The target is the bacterial PqqA binding protein.

Target sequence: MRAEETDVPRLPRGVKLKYDQVRERHVLLAPERAFDIDETAAAVLELVDGQRTCGQIVDALALRFDEKREVIADDVRDMIGDLIARRVIER

Starting nanobody, numbered sequentially along the chain: QLQLVESGGGLVQAGGSLRLSCTASGSTRKMGWFRQGPGKEREFVAYIYRGGIIRYYADSVKGRFTISRDNAKNTLYLQMNSLKSEDTAVYYCAAEPDDTSGFNVWGKGTRVTVSS

All structures and binding effects here are computed predictions, not laboratory measurements.

What does the substitution Gly52Ile do to the starting nanobody?

Prediction: It is expected to hurt greatly. Binder Gly52 makes a backbone hydrogen bond to Asp75, on a target helix. With isoleucine there, the nanobody cannot be placed reliably on the target, so no new contacts can be assigned. A branched side chain may crowd this close approach or disfavor a backbone shape that glycine allows. The starting design remains the parent sequence.

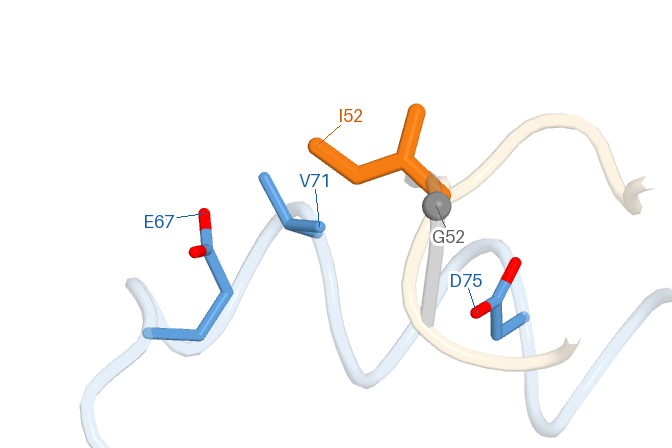
Gly52Ile near target Glu67, Val71 and Asp75, with the old side chain in gray, the new one in orange and target residues in blue. Only one of the repeated predictions is pictured each time, with dashes for its possible hydrogen bonds; the text follows the consensus of the predictions, so the two can differ.

How does Arg50His compare with the parent sequence?

Prediction: Predicted affinity increases. The salt bridge from binder Arg50 to target Asp74 becomes a hydrogen bond from histidine. Elsewhere, binder Arg29 gains a salt bridge to Asp74, and binder Ile54 settles against target Ala41. The shorter histidine plausibly holds the helix while leaving room for Arg29 to share the same carboxylate. This variant becomes the parent sequence.

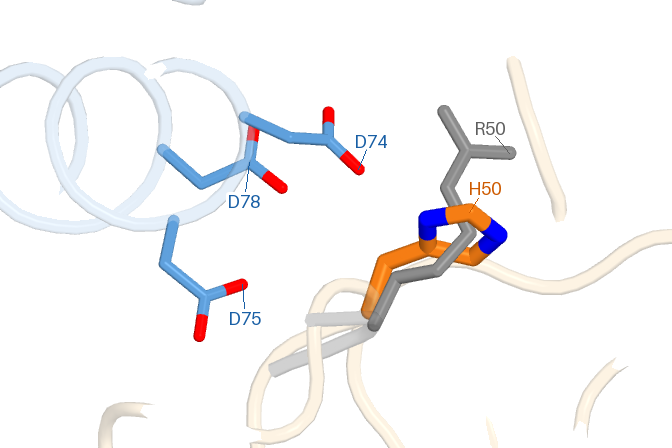
Arg50His with target Asp74, Asp75 and Asp78.

With His50 in place, what follows from Arg29Asp?

Prediction: Predicted binding is reduced. Binder Arg29 forms salt bridges with target Asp74 and Asp78, although it also lies near the positive target Arg2. Aspartate relieves that repulsion, but gives up the bridges and puts a negative charge beside Asp78. The acidic helix seems to matter more here than the nearby arginine. Arg29 stays.

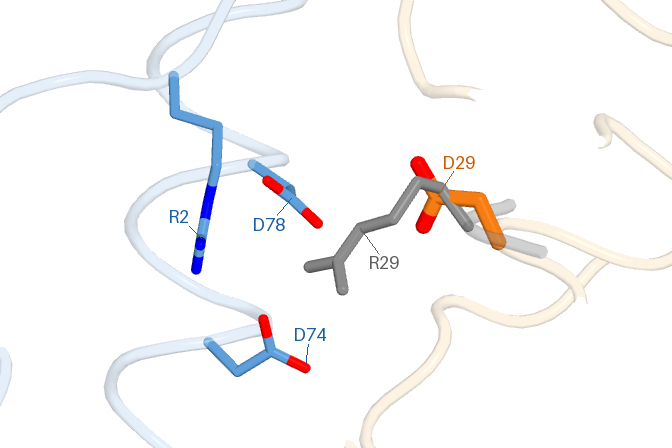
Arg29Asp with target Arg2, Asp74 and Asp78.

What about a neutral residue at that position, as in Arg29Thr?

Prediction: Predicted affinity decreases sharply. Threonine makes no lasting contact with the target, so the bridges to target Asp74 and Asp78 go unreplaced. Binder Ile54 also leaves target Ala41. A short, uncharged side chain probably cannot reach the carboxylates that arginine engages. The substitution is dropped.

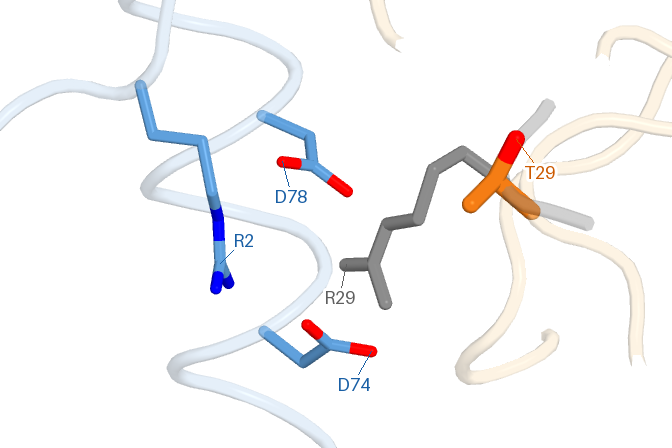
Arg29Thr shown alongside target Arg2, Asp74 and Asp78.

How does the variant Arg29His fare?

Prediction: This substitution is expected to hurt. Histidine is shorter than arginine and mostly uncharged at neutral pH, and it finds no stable partner in place of target Asp74 and Asp78. A new backbone hydrogen bond from binder Arg55 to target Thr40 apparently does not make up for the salt bridges. The parent sequence keeps arginine.

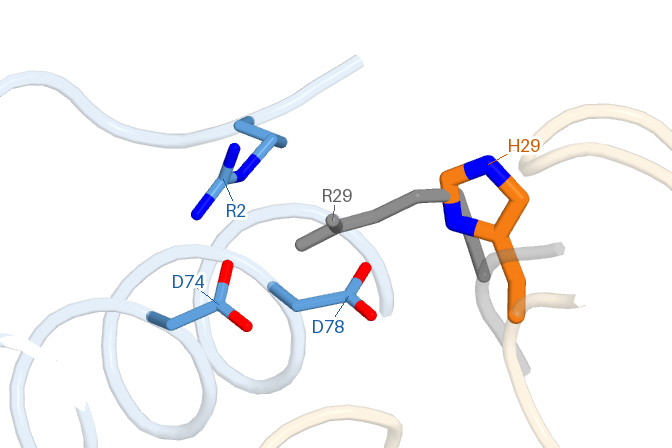
Arg29His and the target residues Arg2, Asp74 and Asp78.

What happens when Gly51Trp introduces a large aromatic ring?

Prediction: Predicted binding is greatly reduced. Tryptophan keeps the glycine's backbone hydrogen bond to target Asp75, lies against target Val71, Asp74 and Asp75, and hydrogen-bonds to Asp74. Its binder neighbors change, however. His50 trades its bond to Asp74 for a backbone bond to Asp75, Ile53 leaves target Glu67, and Ile54 loses its backbone bond to Asp75. The ring appears to disturb more than it adds, and Gly51 is retained.

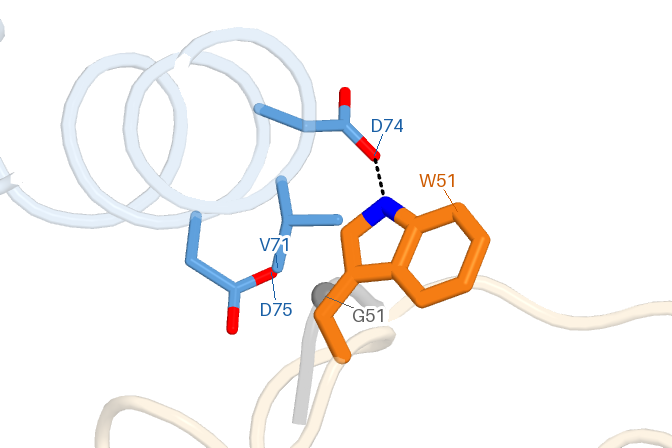
Gly51Trp with target Val71, Asp74 and Asp75.

What is the effect of adding a positive charge through Gly52Lys?

Prediction: There is a large decrease in predicted affinity. The backbone hydrogen bond to target Asp75 survives, but lysine forms no salt bridge despite the acidic surroundings. Binder Ile53 loses contact with target Glu67, and binder Tyr56 with target Ala41. Together with the isoleucine result, this suggests that position 52 needs the small size or flexibility of glycine, which stays.

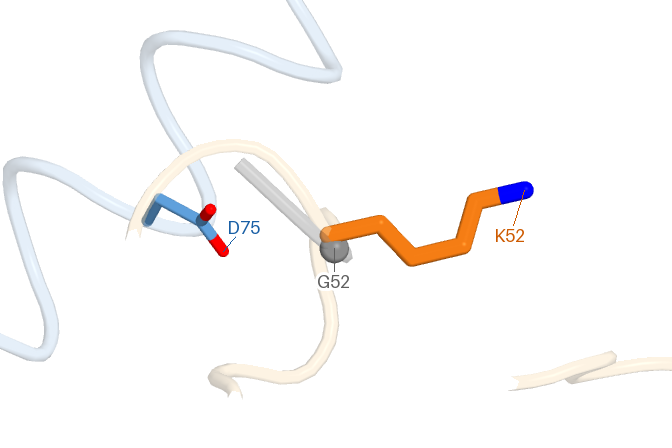
Gly52Lys beside target Asp75.

How does Gly51His affect the parent sequence?

Prediction: Predicted affinity decreases. Histidine keeps the backbone bond to target Asp75, adds contact with target Val71, Asp74 and Asp75, and hydrogen-bonds to Asp74. As with tryptophan, binder Ile54 loses its backbone bond to Asp75. A ring at position 51 may unsettle the loop around that aspartate even while making good contacts itself. The variant is set aside.

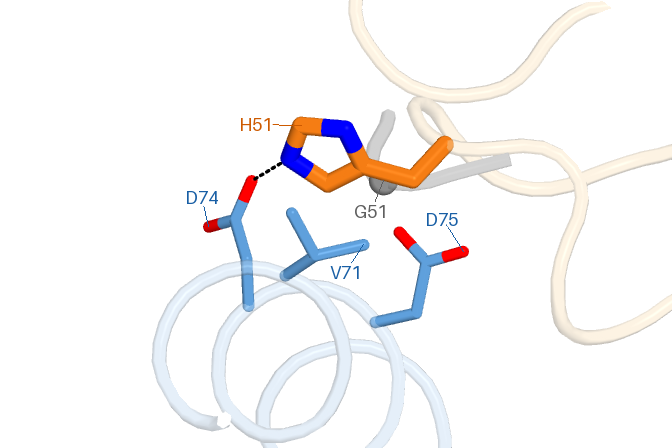
Gly51His with target Val71, Asp74 and Asp75.

What comes of exchanging a charge for a ring in Lys30Tyr?

Prediction: The exchange is expected to hurt severely. Binder Lys30 forms a salt bridge with target Asp82, whereas tyrosine rests against target Asp78, one helical turn away, and hydrogen-bonds to it. Binder Ile53 also loses its backbone bond to target Thr40. These neutral contacts seem a poor substitute for the charge pair, and Lys30 is kept.

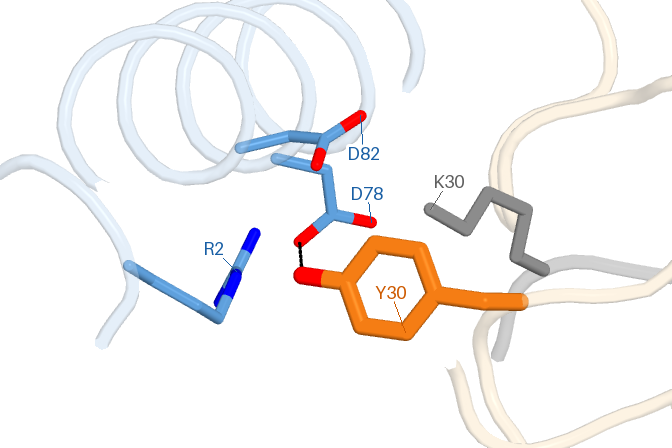
Lys30Tyr with target Arg2, Asp78 and Asp82.

Does it matter which ring occupies position 50, as tested by His50Phe?

Prediction: Predicted binding is reduced with phenylalanine. Binder His50 hydrogen-bonds to target Asp74, while phenylalanine has no polar ring atoms and only grazes target Asp74 and Asp75. This position probably benefits from a side chain that can donate a hydrogen bond to the carboxylate. His50 remains.

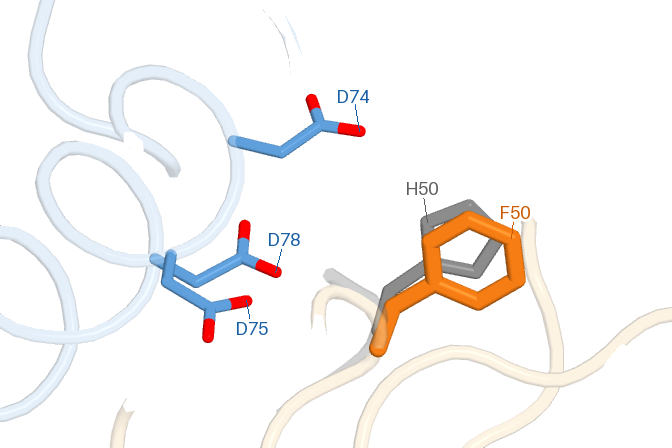
His50Phe near target Asp74, Asp75 and Asp78.

What does Ile54Tyr do?

Prediction: Predicted binding is essentially unchanged. Binder Ile54 touches target Ala41, Asp75 and Met79. Tyrosine retains the contacts with Asp75 and Met79 and the backbone bond to Asp75, and reaches target Thr40 and Phe65 in place of Ala41. The nanobody shifts, with its Tyr47 gaining a hydrogen bond to target Asp38 and its Tyr49 no longer lying against target Asp82. Gains and losses appear to cancel, and the parent sequence keeps Ile54.

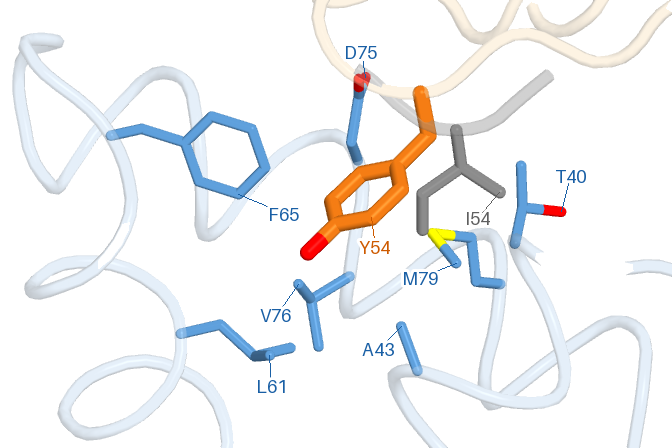
Ile54Tyr among target residues including Thr40, Phe65, Asp75 and Met79.

What happens when Arg29Gly removes a side chain altogether?

Prediction: Predicted affinity decreases. Glycine has no persistent target contact, and the salt bridges to target Asp74 and Asp78 disappear. Every replacement tried at binder position 29 shares that loss, making it the likely common cause. The contacts do not explain why threonine fares worse than the others. Arg29 is retained.

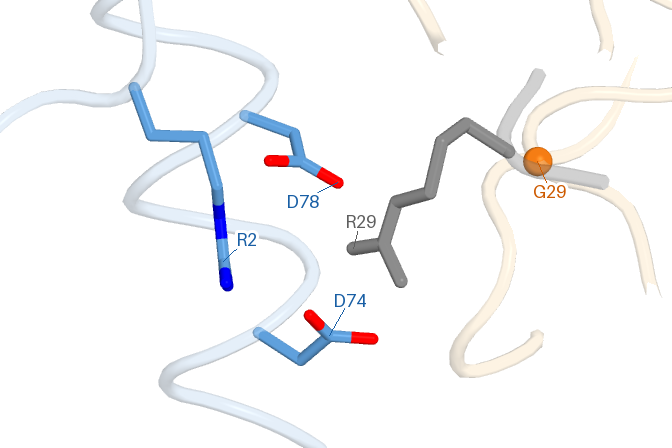
Arg29Gly with target Arg2, Asp74 and Asp78.

How does a polar ring perform in the variant Ile54His?

Prediction: Predicted affinity stays about level. Histidine preserves the backbone bond to target Asp75 and the contact with target Met79. It trades isoleucine's packing against target Ala41 and Asp75 for contacts and hydrogen bonds with target Asp38 and Thr40, while binder Ile53 loses its backbone bond to Thr40. The polar gains may simply offset what is given up. The substitution is not carried forward.

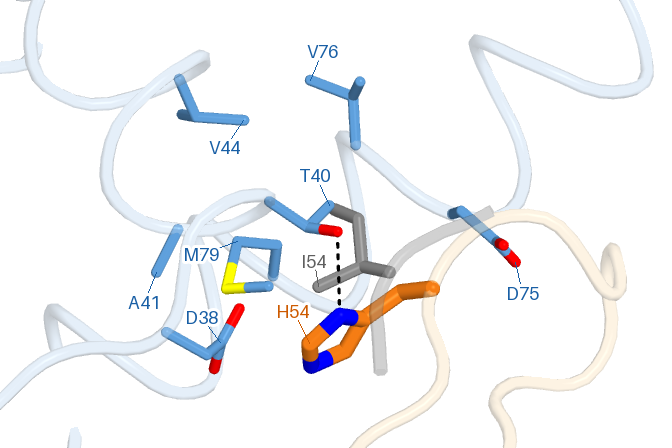
Ile54His among target residues including Asp38, Thr40, Ala41, Asp75 and Met79.

What is the result of Ile53Gly?

Prediction: Predicted binding is strongly reduced. Binder Ile53 lies against target Glu67, Val71 and Asp75, with backbone bonds to target Thr40 and Asp75. Glycine keeps only the bond to Asp75. The nanobody also moves, and its Arg29 exchanges target Asp74 and Asp78 for Asp82 as a salt-bridge partner. The isoleucine side chain probably helps hold the binder in register along the helix, and it stays.

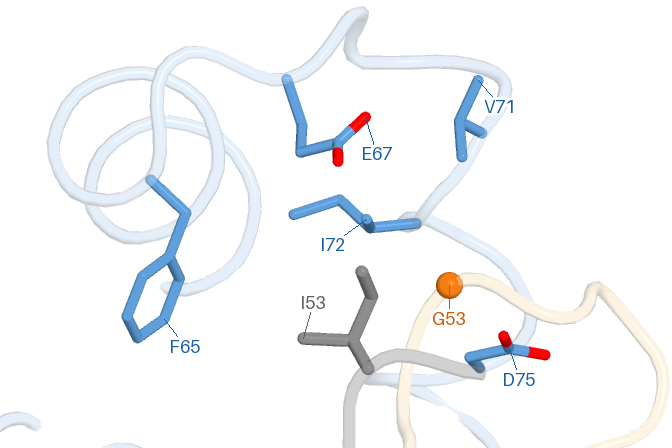
Ile53Gly with target Phe65, Glu67, Val71, Ile72 and Asp75.

What does the charge-preserving substitution Arg55Lys change?

Prediction: It is expected to help. Binder Arg55 only brushes target Asp38 and Thr40, whereas Lys55 makes a backbone hydrogen bond to Thr40 as binder Ile53 gives up its own. Binder Tyr56 moves its packing from target Ile37 to Asp38. Because the new bond comes from the backbone, the gain may reflect a better seating of this segment without the bulky guanidinium group. Lys55 joins His50 in the parent sequence.

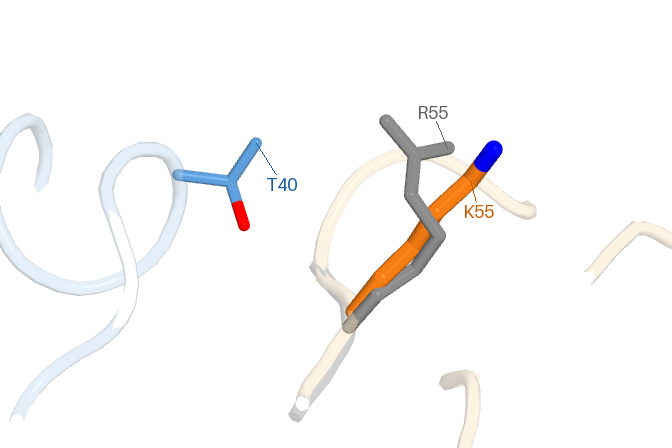
Arg55Lys beside target Thr40.

How does Gly51His fare now that the parent sequence carries Lys55?

Prediction: Predicted affinity decreases steeply. Histidine again keeps the backbone bond to target Asp75, contacts target Val71, Asp74 and Asp75, and hydrogen-bonds to Asp74. This time binder His50 loses its bond to Asp74, binder Ile53 leaves target Glu67, and binder Ile54 leaves target Ala41. The His50 and Ile53 losses also accompany tryptophan, which may explain the similarly large penalty. Gly51 stays.

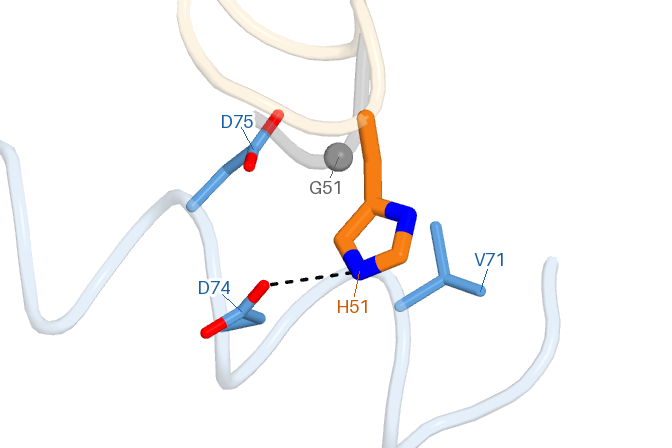
Gly51His in the Lys55 background, with target Val71, Asp74 and Asp75.

What follows when Lys55Thr shortens the side chain and removes its charge?

Prediction: Predicted binding is improved. Threonine makes the same backbone bond to target Thr40 as lysine, so that bond needs no positive charge. Nearby, binder Ile53 shifts its packing from target Asp75 to Ile72, a better chemical match for a hydrocarbon side chain. That may account for the gain, which the contacts at position 55 alone do not explain. Thr55 enters the parent sequence.

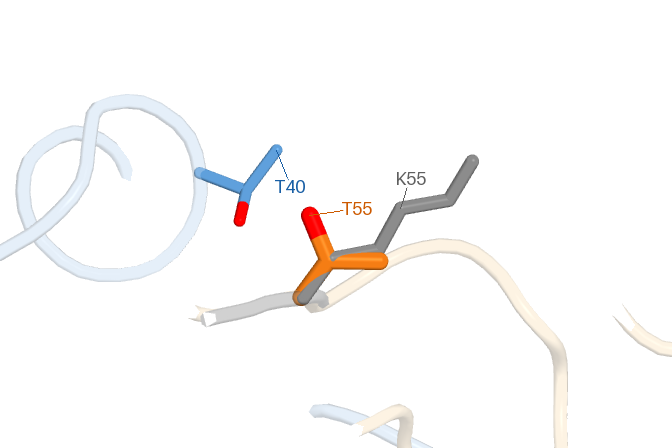
Lys55Thr beside target Thr40.

How does this parent sequence respond to Tyr49Asp?

Prediction: The substitution is expected to hurt greatly. Binder Tyr49 spreads across target Asp75, Asp78, Met79 and Asp82, and hydrogen-bonds to Asp82. The aspartate variant yields no dependable bound arrangement, so its contacts are unknown. Removing a broad ring and placing a negative charge opposite an acidic helix are both plausible causes. Tyr49 is kept.

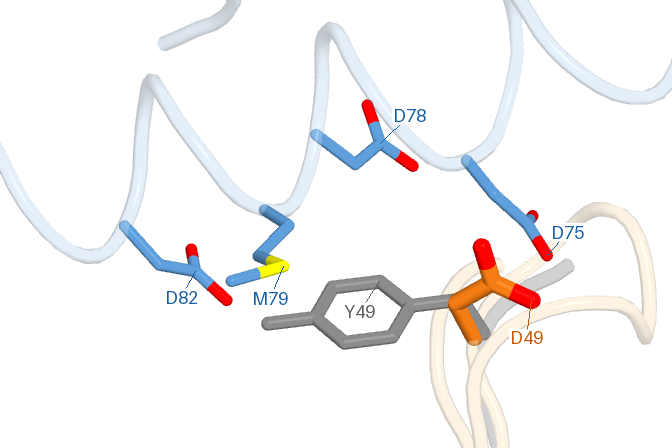
Tyr49Asp overlaid on the pose of the parent sequence, with target Asp75, Asp78, Met79 and Asp82.

What does Ile54His do with Thr55 as its neighbor?

Prediction: Predicted binding is markedly reduced. Binder Ile54 now sits against target Asp75, Val76 and Met79. Histidine keeps Met79 and the backbone bond to Asp75, touches target Thr40 and hydrogen-bonds to target Asp38, but gives up Val76. Binder Thr55 loses its bond to Thr40, and binder Ile53 leaves target Phe65. A substitution that is neutral beside Arg55 thus becomes costly, perhaps because there is now a closer fit to disturb. Ile54 stays.

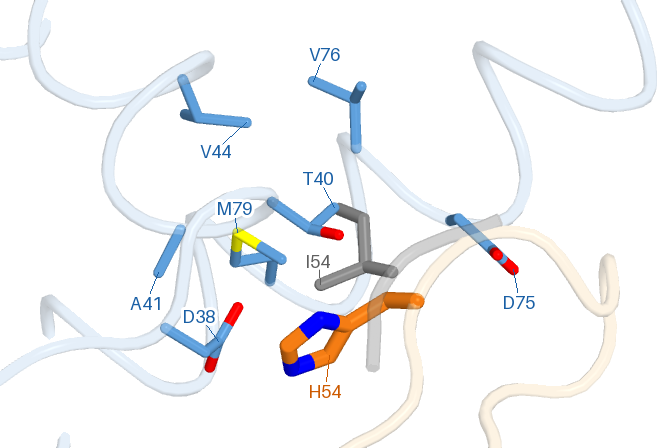
Ile54His in the Thr55 background, with target residues including Asp38, Thr40, Asp75, Val76 and Met79.

The best design overall is Arg50His + Arg55Thr, with position 55 reached by way of lysine. Its predicted binding is greatly improved over the start, and its interface is modelled with confidence.

Final sequence: QLQLVESGGGLVQAGGSLRLSCTASGSTRKMGWFRQGPGKEREFVAYIYHGGIITYYADSVKGRFTISRDNAKNTLYLQMNSLKSEDTAVYYCAAEPDDTSGFNVWGKGTRVTVSS

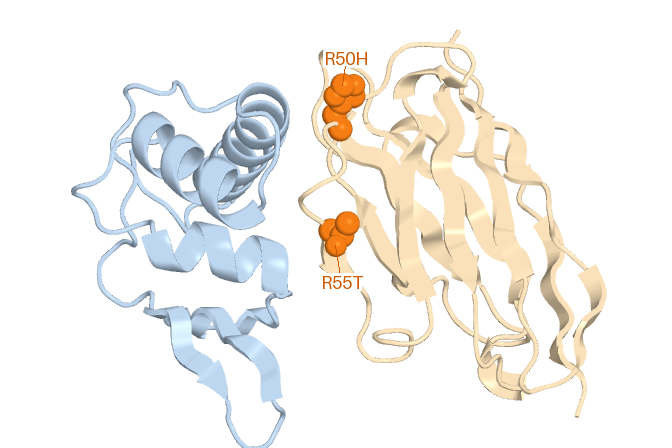
The whole final complex, with the target in pale blue, the binder in pale orange and the side chains that differ from the start as orange spheres.

The predictions favor a binder that complements the target's acidic helix from Asp74 to Asp82. Binder Arg29 supplies a long, positive side chain for Asp74 and Asp78, and Lys30 does the same for Asp82. Binder Tyr49 covers the helix with a hydrogen-bonding aromatic ring, while the compact, polar His50 meets Asp74. At the center, the backbone of binder residues 51 to 54 grips target Asp75, with glycine preferred at 51 and 52.

Beside this polar core, the predictions favor hydrophobic packing, with binder Ile53 against target Phe65, Val71 and Ile72, and binder Ile54 against target Val76 and Met79. Small, neutral threonine is the best residue tried at binder position 55, where the backbone bonds to target Thr40. Binder Tyr56, Tyr57, Asp59 and Lys62 extend the modelled interface toward target Arg23, Arg25, Asp36 and Asp38, though no variant tests them.

The changes predicted to hurt are added bulk at binder positions 51 or 52, loss of positive charge at 29 or 30, an acid at 29 or 49, a nonpolar ring at 50, removal of the side chain at 53, and histidine at 54 once Thr55 is present.